Designing a minibinder for Chlamydia YbeY

A phenylalanine on a target loop marks this site, offering its ring to both helices of a 63-residue minibinder. The target is the endoribonuclease YbeY from Chlamydia trachomatis serovar L2b. All structures and binding outcomes here are computed predictions, and none comes from an experiment.

Target sequence: MLILDRSSPQIFISNEQQDVSIDLQSAQRLVVLFLELQKVSTDQVYVYFLDDTALAQLHDEQFSDPSLTDTITLPIDKPGIASFPHVLGEAFVSPKAAMRFLEQYTEDQLYHEISRYVVHSLLHMLGYDDQTDEDKRIMQEQEDVSLSFLAEHQALLRPAV

Starting binder: MDPRFWRLRMKDLMRKLAQQLEFLRDNPDGEDAEEVFEFAIETARDIVEHYDRGGIKEVLKAR

Here is the predicted structure of the unmutated complex.
Amino acid sequence: MLILDRSSPQIFISNEQQDVSIDLQSAQRLVVLFLELQKVSTDQVYVYFLDDTALAQLHDEQFSDPSLTDTITLPIDKPGIASFPHVLGEAFVSPKAAMRFLEQYTEDQLYHEISRYVVHSLLHMLGYDDQTDEDKRIMQEQEDVSLSFLAEHQALLRPAV
Amino acid sequence: MDPRFWRLRMKDLMRKLAQQLEFLRDNPDGEDAEEVFEFAIETARDIVEHYDRGGIKEVLKAR
């Protein structure tokens, strides 16, 4: 049996956009606490913050749809499977999309919404979906629960200092 | 199937294989070496299957 210490997953954050400053450690903490809340064991999670051009290009390449999108998620290893390293997935997130969605916002509202996009991708990696109205309702409920927990523990995304 | 969609999945598989081989290089006599070696074989087989089939086993998610 493979023996791995998964109490300290590696959270790889790549900020590849300049529309919204993001404290990378806050992003790592968000993912760690999300995994603890959901009781998910994994070795690696990847999160990329992309600008609109890069995300739209990825969207077009992957789905033949050049329209703007908030997130793209690649689930890799389902929770609980034997794998080494166990890689939960990759999230590709547009902070600019949160600015467009909100239109008018406080700083706290902006970072709360970007945090929602990261949580949304993480929930997809756990197997939640949002194709039907019922699935969307369940997804939103899980987002709200996760964001409340993260906010309570000061683990929402924050601007870079 | 779009080769670029398949390319993201293939990159992830190759990255996983590289990490498995680096572990084996750094831990040649470790108690986990046999198990990690078996995972590396499985990953290499997955790479060949995805190359041969153009990534038909993967579905990306977008919003």

Each variant changes the reference, the best binder so far, beginning with this one.

Problem: In the binder's first helix, Arg15 touches target Tyr46 and pairs with Glu90, while Lys16 meets target Asp77, Ser83 and Pro85. Is predicted binding stronger or weaker with Arg15Leu+Lys16Met?

Solution: Weaker. No reliable placement emerges, possibly because neither uncharged replacement can form a salt bridge.

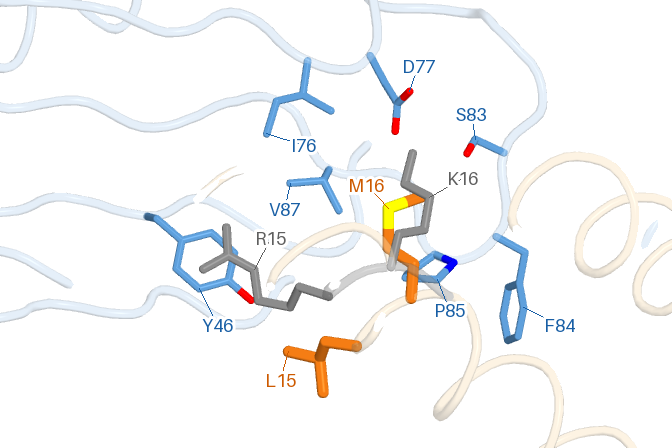
Arg15Leu+Lys16Met near target Tyr46, Asp77 and Pro85, with old side chains gray, new ones orange and target residues blue. Here and below, any dashes link polar atoms that lie close in one sampled model; only those that persist from model to model count as bonds in the text.

Problem: Would Arg15Ile alone, replacing the partner of target Tyr46 and Glu90, be a predicted gain or loss for binding?

Solution: A loss. The binder's position is uncertain even with Lys16 present, suggesting that the arginine matters in itself.

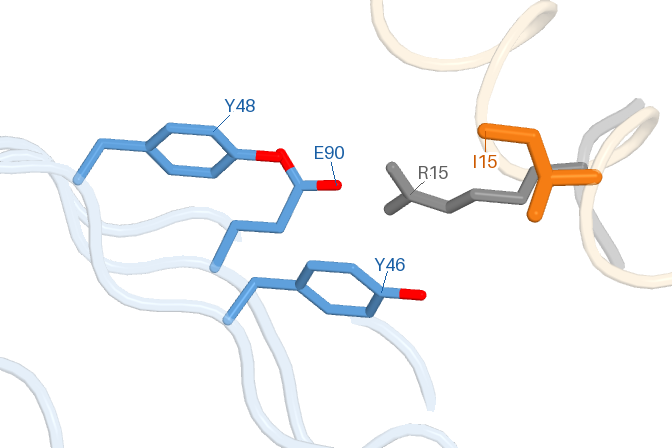
Arg15Ile beside target Tyr46, Tyr48 and Glu90.

Problem: Binder loop residue Arg7 has no lasting target contact. Describe how the Arg7Ser variant is expected to bind compared with the reference.

Solution: More tightly, so Arg7Ser is carried forward. Serine makes no lasting contact either. Binder Lys57 reaches target Gln62, while binder Arg4, Phe5 and Asp32 lose contacts, none of which clearly explains the gain.

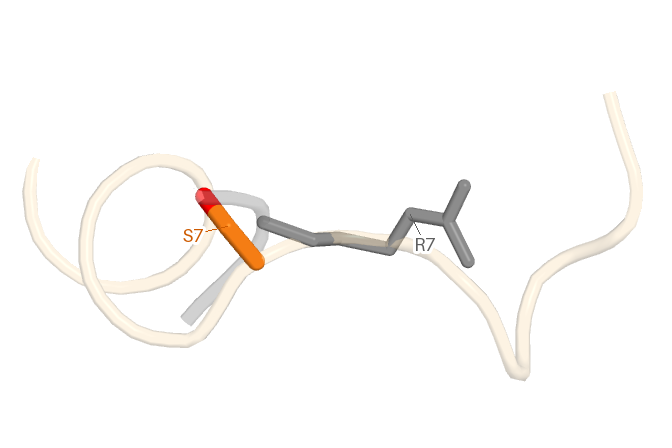
Arg7Ser, with no target residue near enough to draw.

Problem: Binder loop residue Leu60 rests against target Gln62, Phe63 and Leu74. Lys61, on the binder's strand, meets target Thr73, His124 and Asp129. Determine whether predicted binding rises after Leu60Phe+Lys61Arg.

Solution: No, it falls. Phe60 takes over the backbone bond to target Thr73, and Arg61 turns toward target His59, Phe63 and Asp65. The strand appears to slip by one residue into a poorer fit.

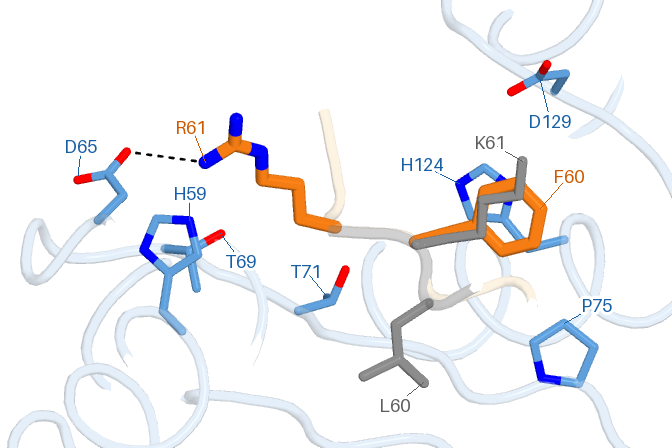
Leu60Phe+Lys61Arg among target His59, Asp65, His124 and Asp129.

Problem: Arg15Met puts a flexible, neutral side chain where arginine meets target Tyr46 and Glu90. Pick the word for its predicted binding: stronger or weaker?

Solution: Weaker. Methionine holds neither contact. Like leucine and isoleucine, it probably lacks the charge this spot favors.

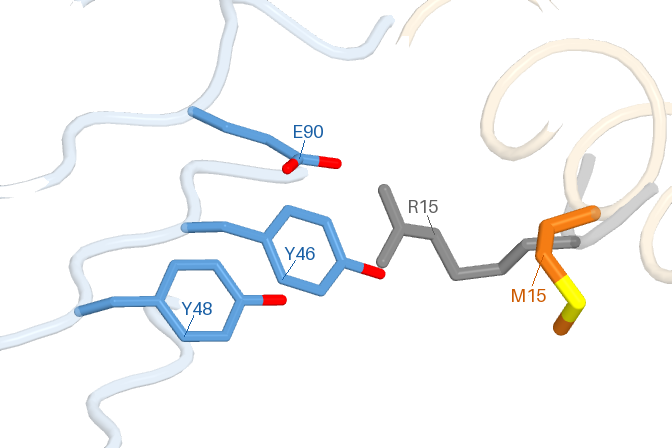
Arg15Met with target Tyr46, Tyr48 and Glu90.

Problem: Binder Lys16 forms a salt bridge with target Asp77. Would Lys16Trp be a gain or a loss for modelled binding?

Solution: A large loss. The complex has no dependable arrangement, and both lost charge and added bulk could be responsible.

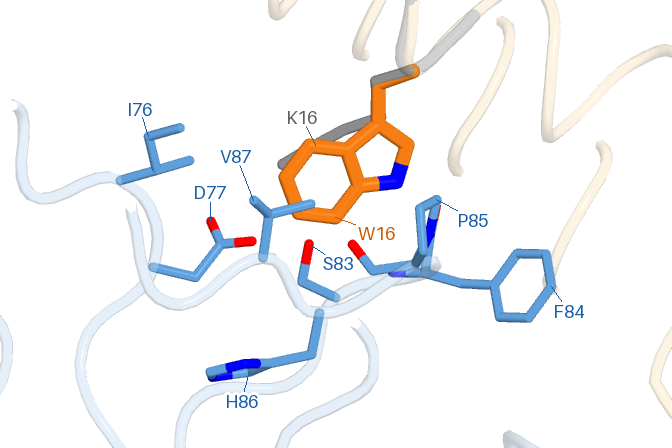
Lys16Trp overlaid on the reference pose, near target Asp77, Ser83 and Pro85.

Problem: Leu60Phe alone enlarges the side chain facing target Gln62, Phe63 and Leu74. How does predicted binding compare with the reference?

Solution: It is about the same, and Leu60 stays. The ring touches the same residues, so this patch seems to accept either hydrophobic shape.

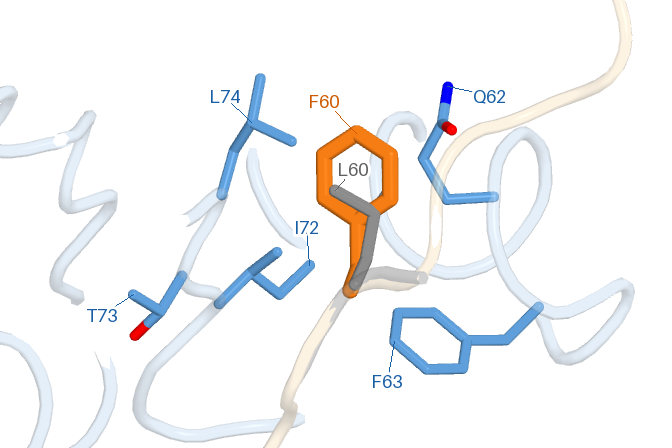
Leu60Phe beside target Gln62, Phe63 and Leu74.

Problem: In the binder's first helix, Leu8 touches target Leu58, Gln62 and Phe92, and Lys16 pairs with target Asp77. Does computed binding rise after Leu8Phe+Lys16Tyr?

Solution: No, it falls sharply, leaving no trustworthy placement. An aromatic ring at position 16 may again be the trouble, though Phe8 could contribute.

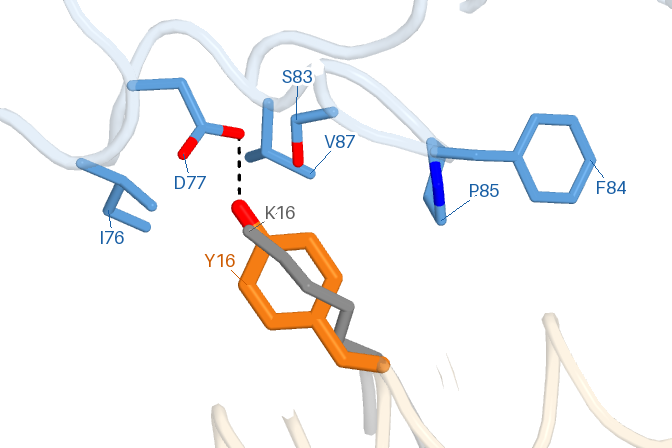
Lys16Tyr near target Asp77, Ser83 and Pro85.

Problem: Asp12, in the binder's first helix, touches target Ile76 near Glu90. Binder loop residue Val59 grazes target Pro75. Is predicted binding stronger or weaker with Asp12Ala+Val59Asp?

Solution: Much stronger, and both changes enter the reference. Ala12 keeps the Ile76 contact, while Asp59 only brushes the target. Binder Arg9 now engages target Leu74 and Pro75, and binder Gln19 bonds to target Tyr46. Relief of repulsion from Glu90 is a plausible cause, although neither change is tested alone.

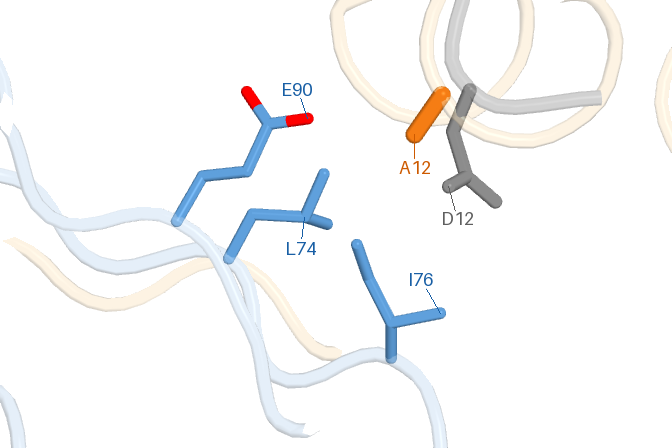
Asp12Ala with target Leu74, Ile76 and Glu90.

Problem: Along the same helix, Gln19 hydrogen-bonds to target Gln44 and Tyr46, and Gln20 to the backbone of target Phe84. Would Gln19Phe+Gln20Tyr be a predicted gain or loss?

Solution: A large loss. Both rings lie against Phe84, and Tyr20 keeps the backbone bond, but Phe19 cannot make glutamine's hydrogen bonds. The added packing apparently fails to compensate.

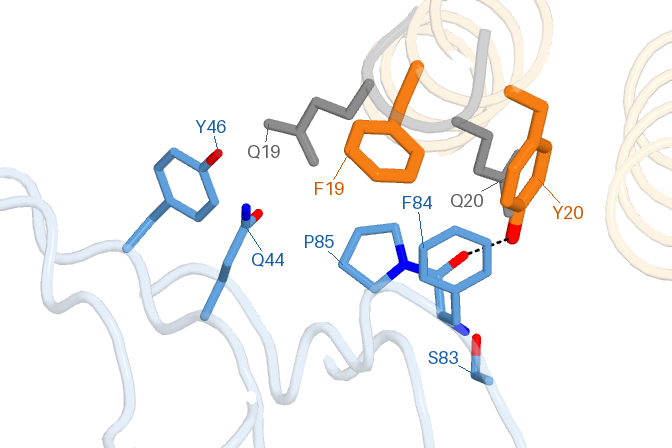
Gln19Phe+Gln20Tyr near target Gln44, Tyr46 and Phe84.

Problem: Binder Ser7 skims target Gln62. Arg63, ending the binder's strand, makes backbone bonds with target Thr69, Asp70 and Thr71, salt bridges with Asp70 and Glu143, and contacts with Tyr117 and His120. Describe the expected binding of Ser7Ala+Arg63Ile.

Solution: It is weaker than the reference's. Neither new residue holds a contact, and the binder shifts. Losing the terminal anchor is the likelier cause.

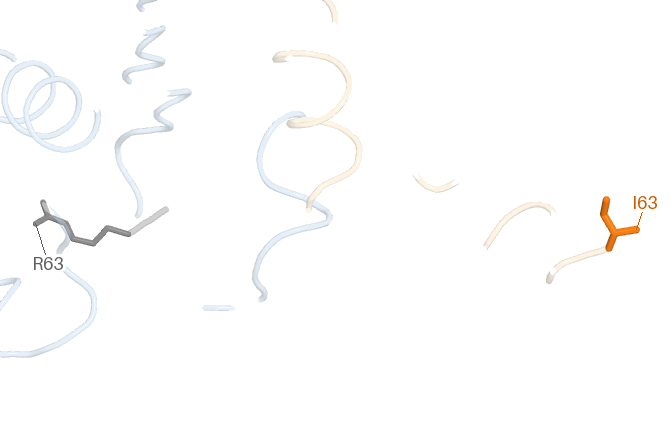
Arg63Ile, with the old binder overlaid on the new pose and no target residue within drawing range.

Problem: Glu35, in the binder's second helix, currently has no stable contact, while Arg63 engages the site around target Asp70. Determine whether predicted binding rises after Glu35Ala+Arg63His.

Solution: No, it stays flat, and the reference stands. Ala35 grazes target Ile3. His63 keeps the backbone bonds, hydrogen-bonds to Asp70 and touches target His120, suggesting that the salt bridges are dispensable here.

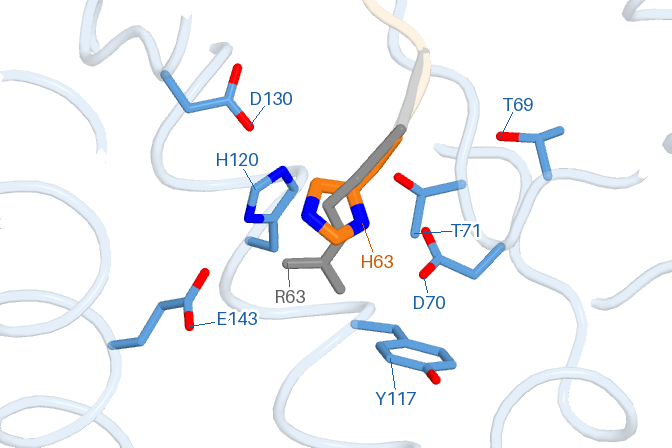
Arg63His among target Asp70, His120 and Glu143.

Problem: Binder Leu8 contacts target Leu58, Gln62 and Phe92, while binder Leu60 contacts target Gln62, Phe63, Ile72 and Leu74. Is modelled binding stronger or weaker with Leu8Val+Leu60Ser?

Solution: Weaker. Val8 keeps its neighbors but loses a backbone bond to Gln62. Ser60 leaves its patch, the binder shifts, and its Lys57 replaces Lys61 opposite target Thr73. Serine is probably too small and polar, though its effect is not isolated.

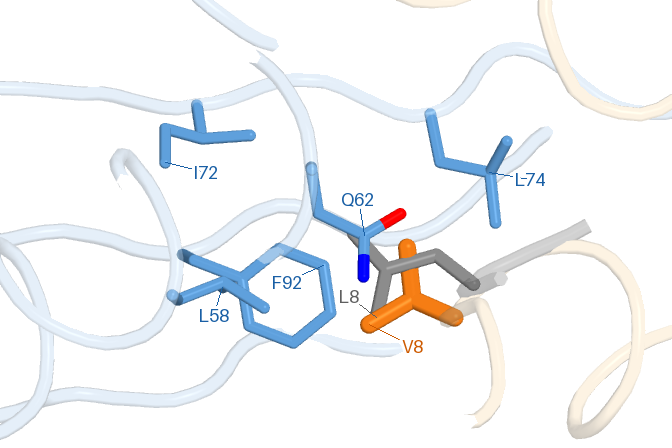
Leu8Val beside target Leu58, Gln62 and Phe92.

Problem: Binder loop residue Trp6 only brushes target Gln62. Would Trp6Ser be a gain or a loss for predicted binding?

Solution: Neither one, so Trp6 stays. Serine touches Gln62 just as lightly, implying that the ring adds little.

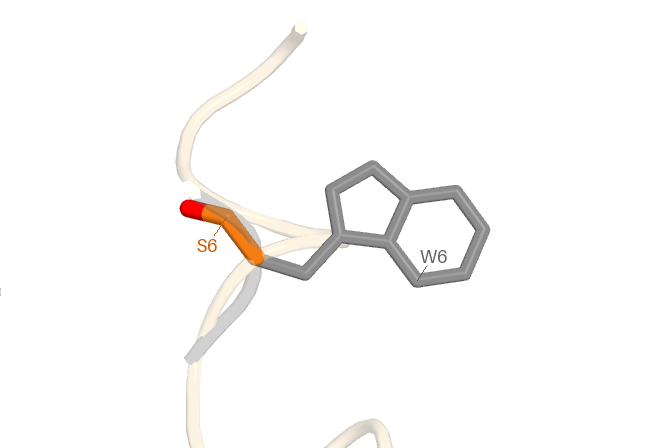
Trp6Ser, with no target residue close enough to show.

Problem: Binder Lys61 bonds to the backbone of target Thr73, touches His124 and pairs with Asp129. How is Lys61Arg alone expected to bind?

Solution: About as well as the reference, which is retained. Arginine preserves the charge and these contacts. The earlier loss with Leu60Phe+Lys61Arg may therefore reflect the combination, although the reference has since changed.

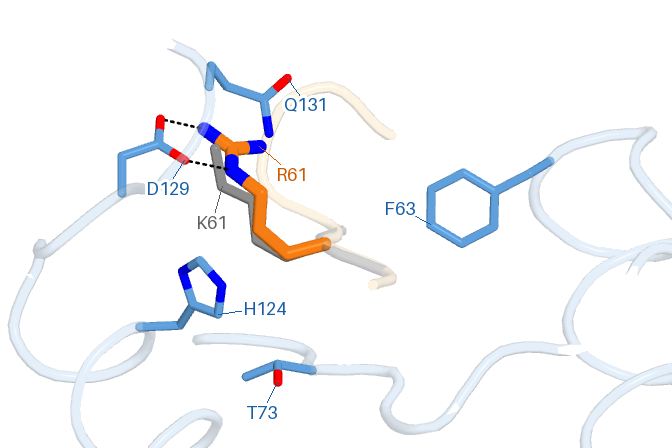
Lys61Arg with target Thr73, His124 and Asp129.

Problem: Val36, in the binder's second helix, touches target Phe84, and binder loop residue Lys57 touches target Gln62. Does predicted binding rise after Val36Ala+Lys57Asp?

Solution: Yes, it rises, and both changes are kept. Ala36 merely grazes target Leu2, as Asp57 does target Leu74, but binder Asp32 and Glu35 regain contact with Leu2. The smaller alanine may let the helix settle closer, though the credit cannot be divided.

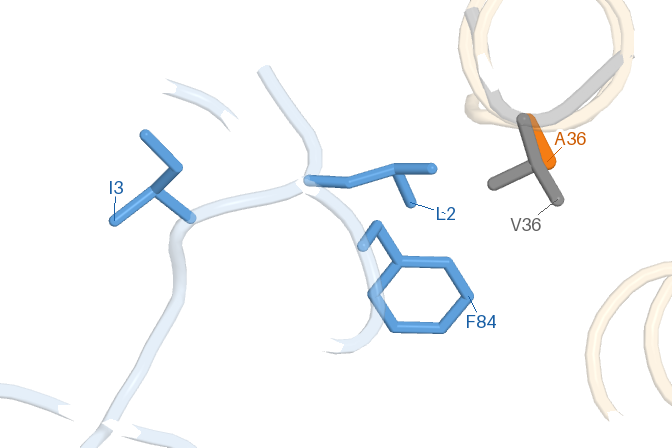
Val36Ala near target Leu2, Ile3 and Phe84.

The best design overall carries Arg7Ser+Asp12Ala+Val36Ala+Lys57Asp+Val59Asp and is predicted to bind far better than the start, with a confidently modelled interface.

Final binder: MDPRFWSLRMKALMRKLAQQLEFLRDNPDGEDAEEAFEFAIETARDIVEHYDRGGIDEDLKAR

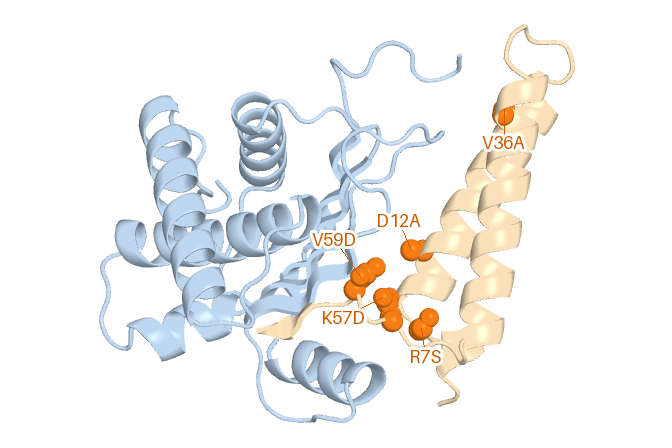
The final complex, with the target pale blue, the binder pale orange and side chains that differ from the start as orange spheres.

The predictions favor a first helix with positive Arg15 and Lys16 facing target Glu90 and Asp77, hydrogen-bonding glutamines at positions 19 and 20, and probably a small neutral residue at 12. Binder Leu8 covers target Leu58 and Phe92, while binder Phe23 and Phe39 cover target Leu2 and Phe84.

Near the binder's end, they favor leucine or phenylalanine at 60, a positive residue at 61, and arginine or histidine at 63, with the strand's backbone pairing intact. They argue against hydrophobic replacements at 15 and 16 and, on the evidence of paired changes, against an acid at 12, aromatic rings at both 19 and 20, serine at 60, isoleucine at 63, and Phe60 combined with Arg61.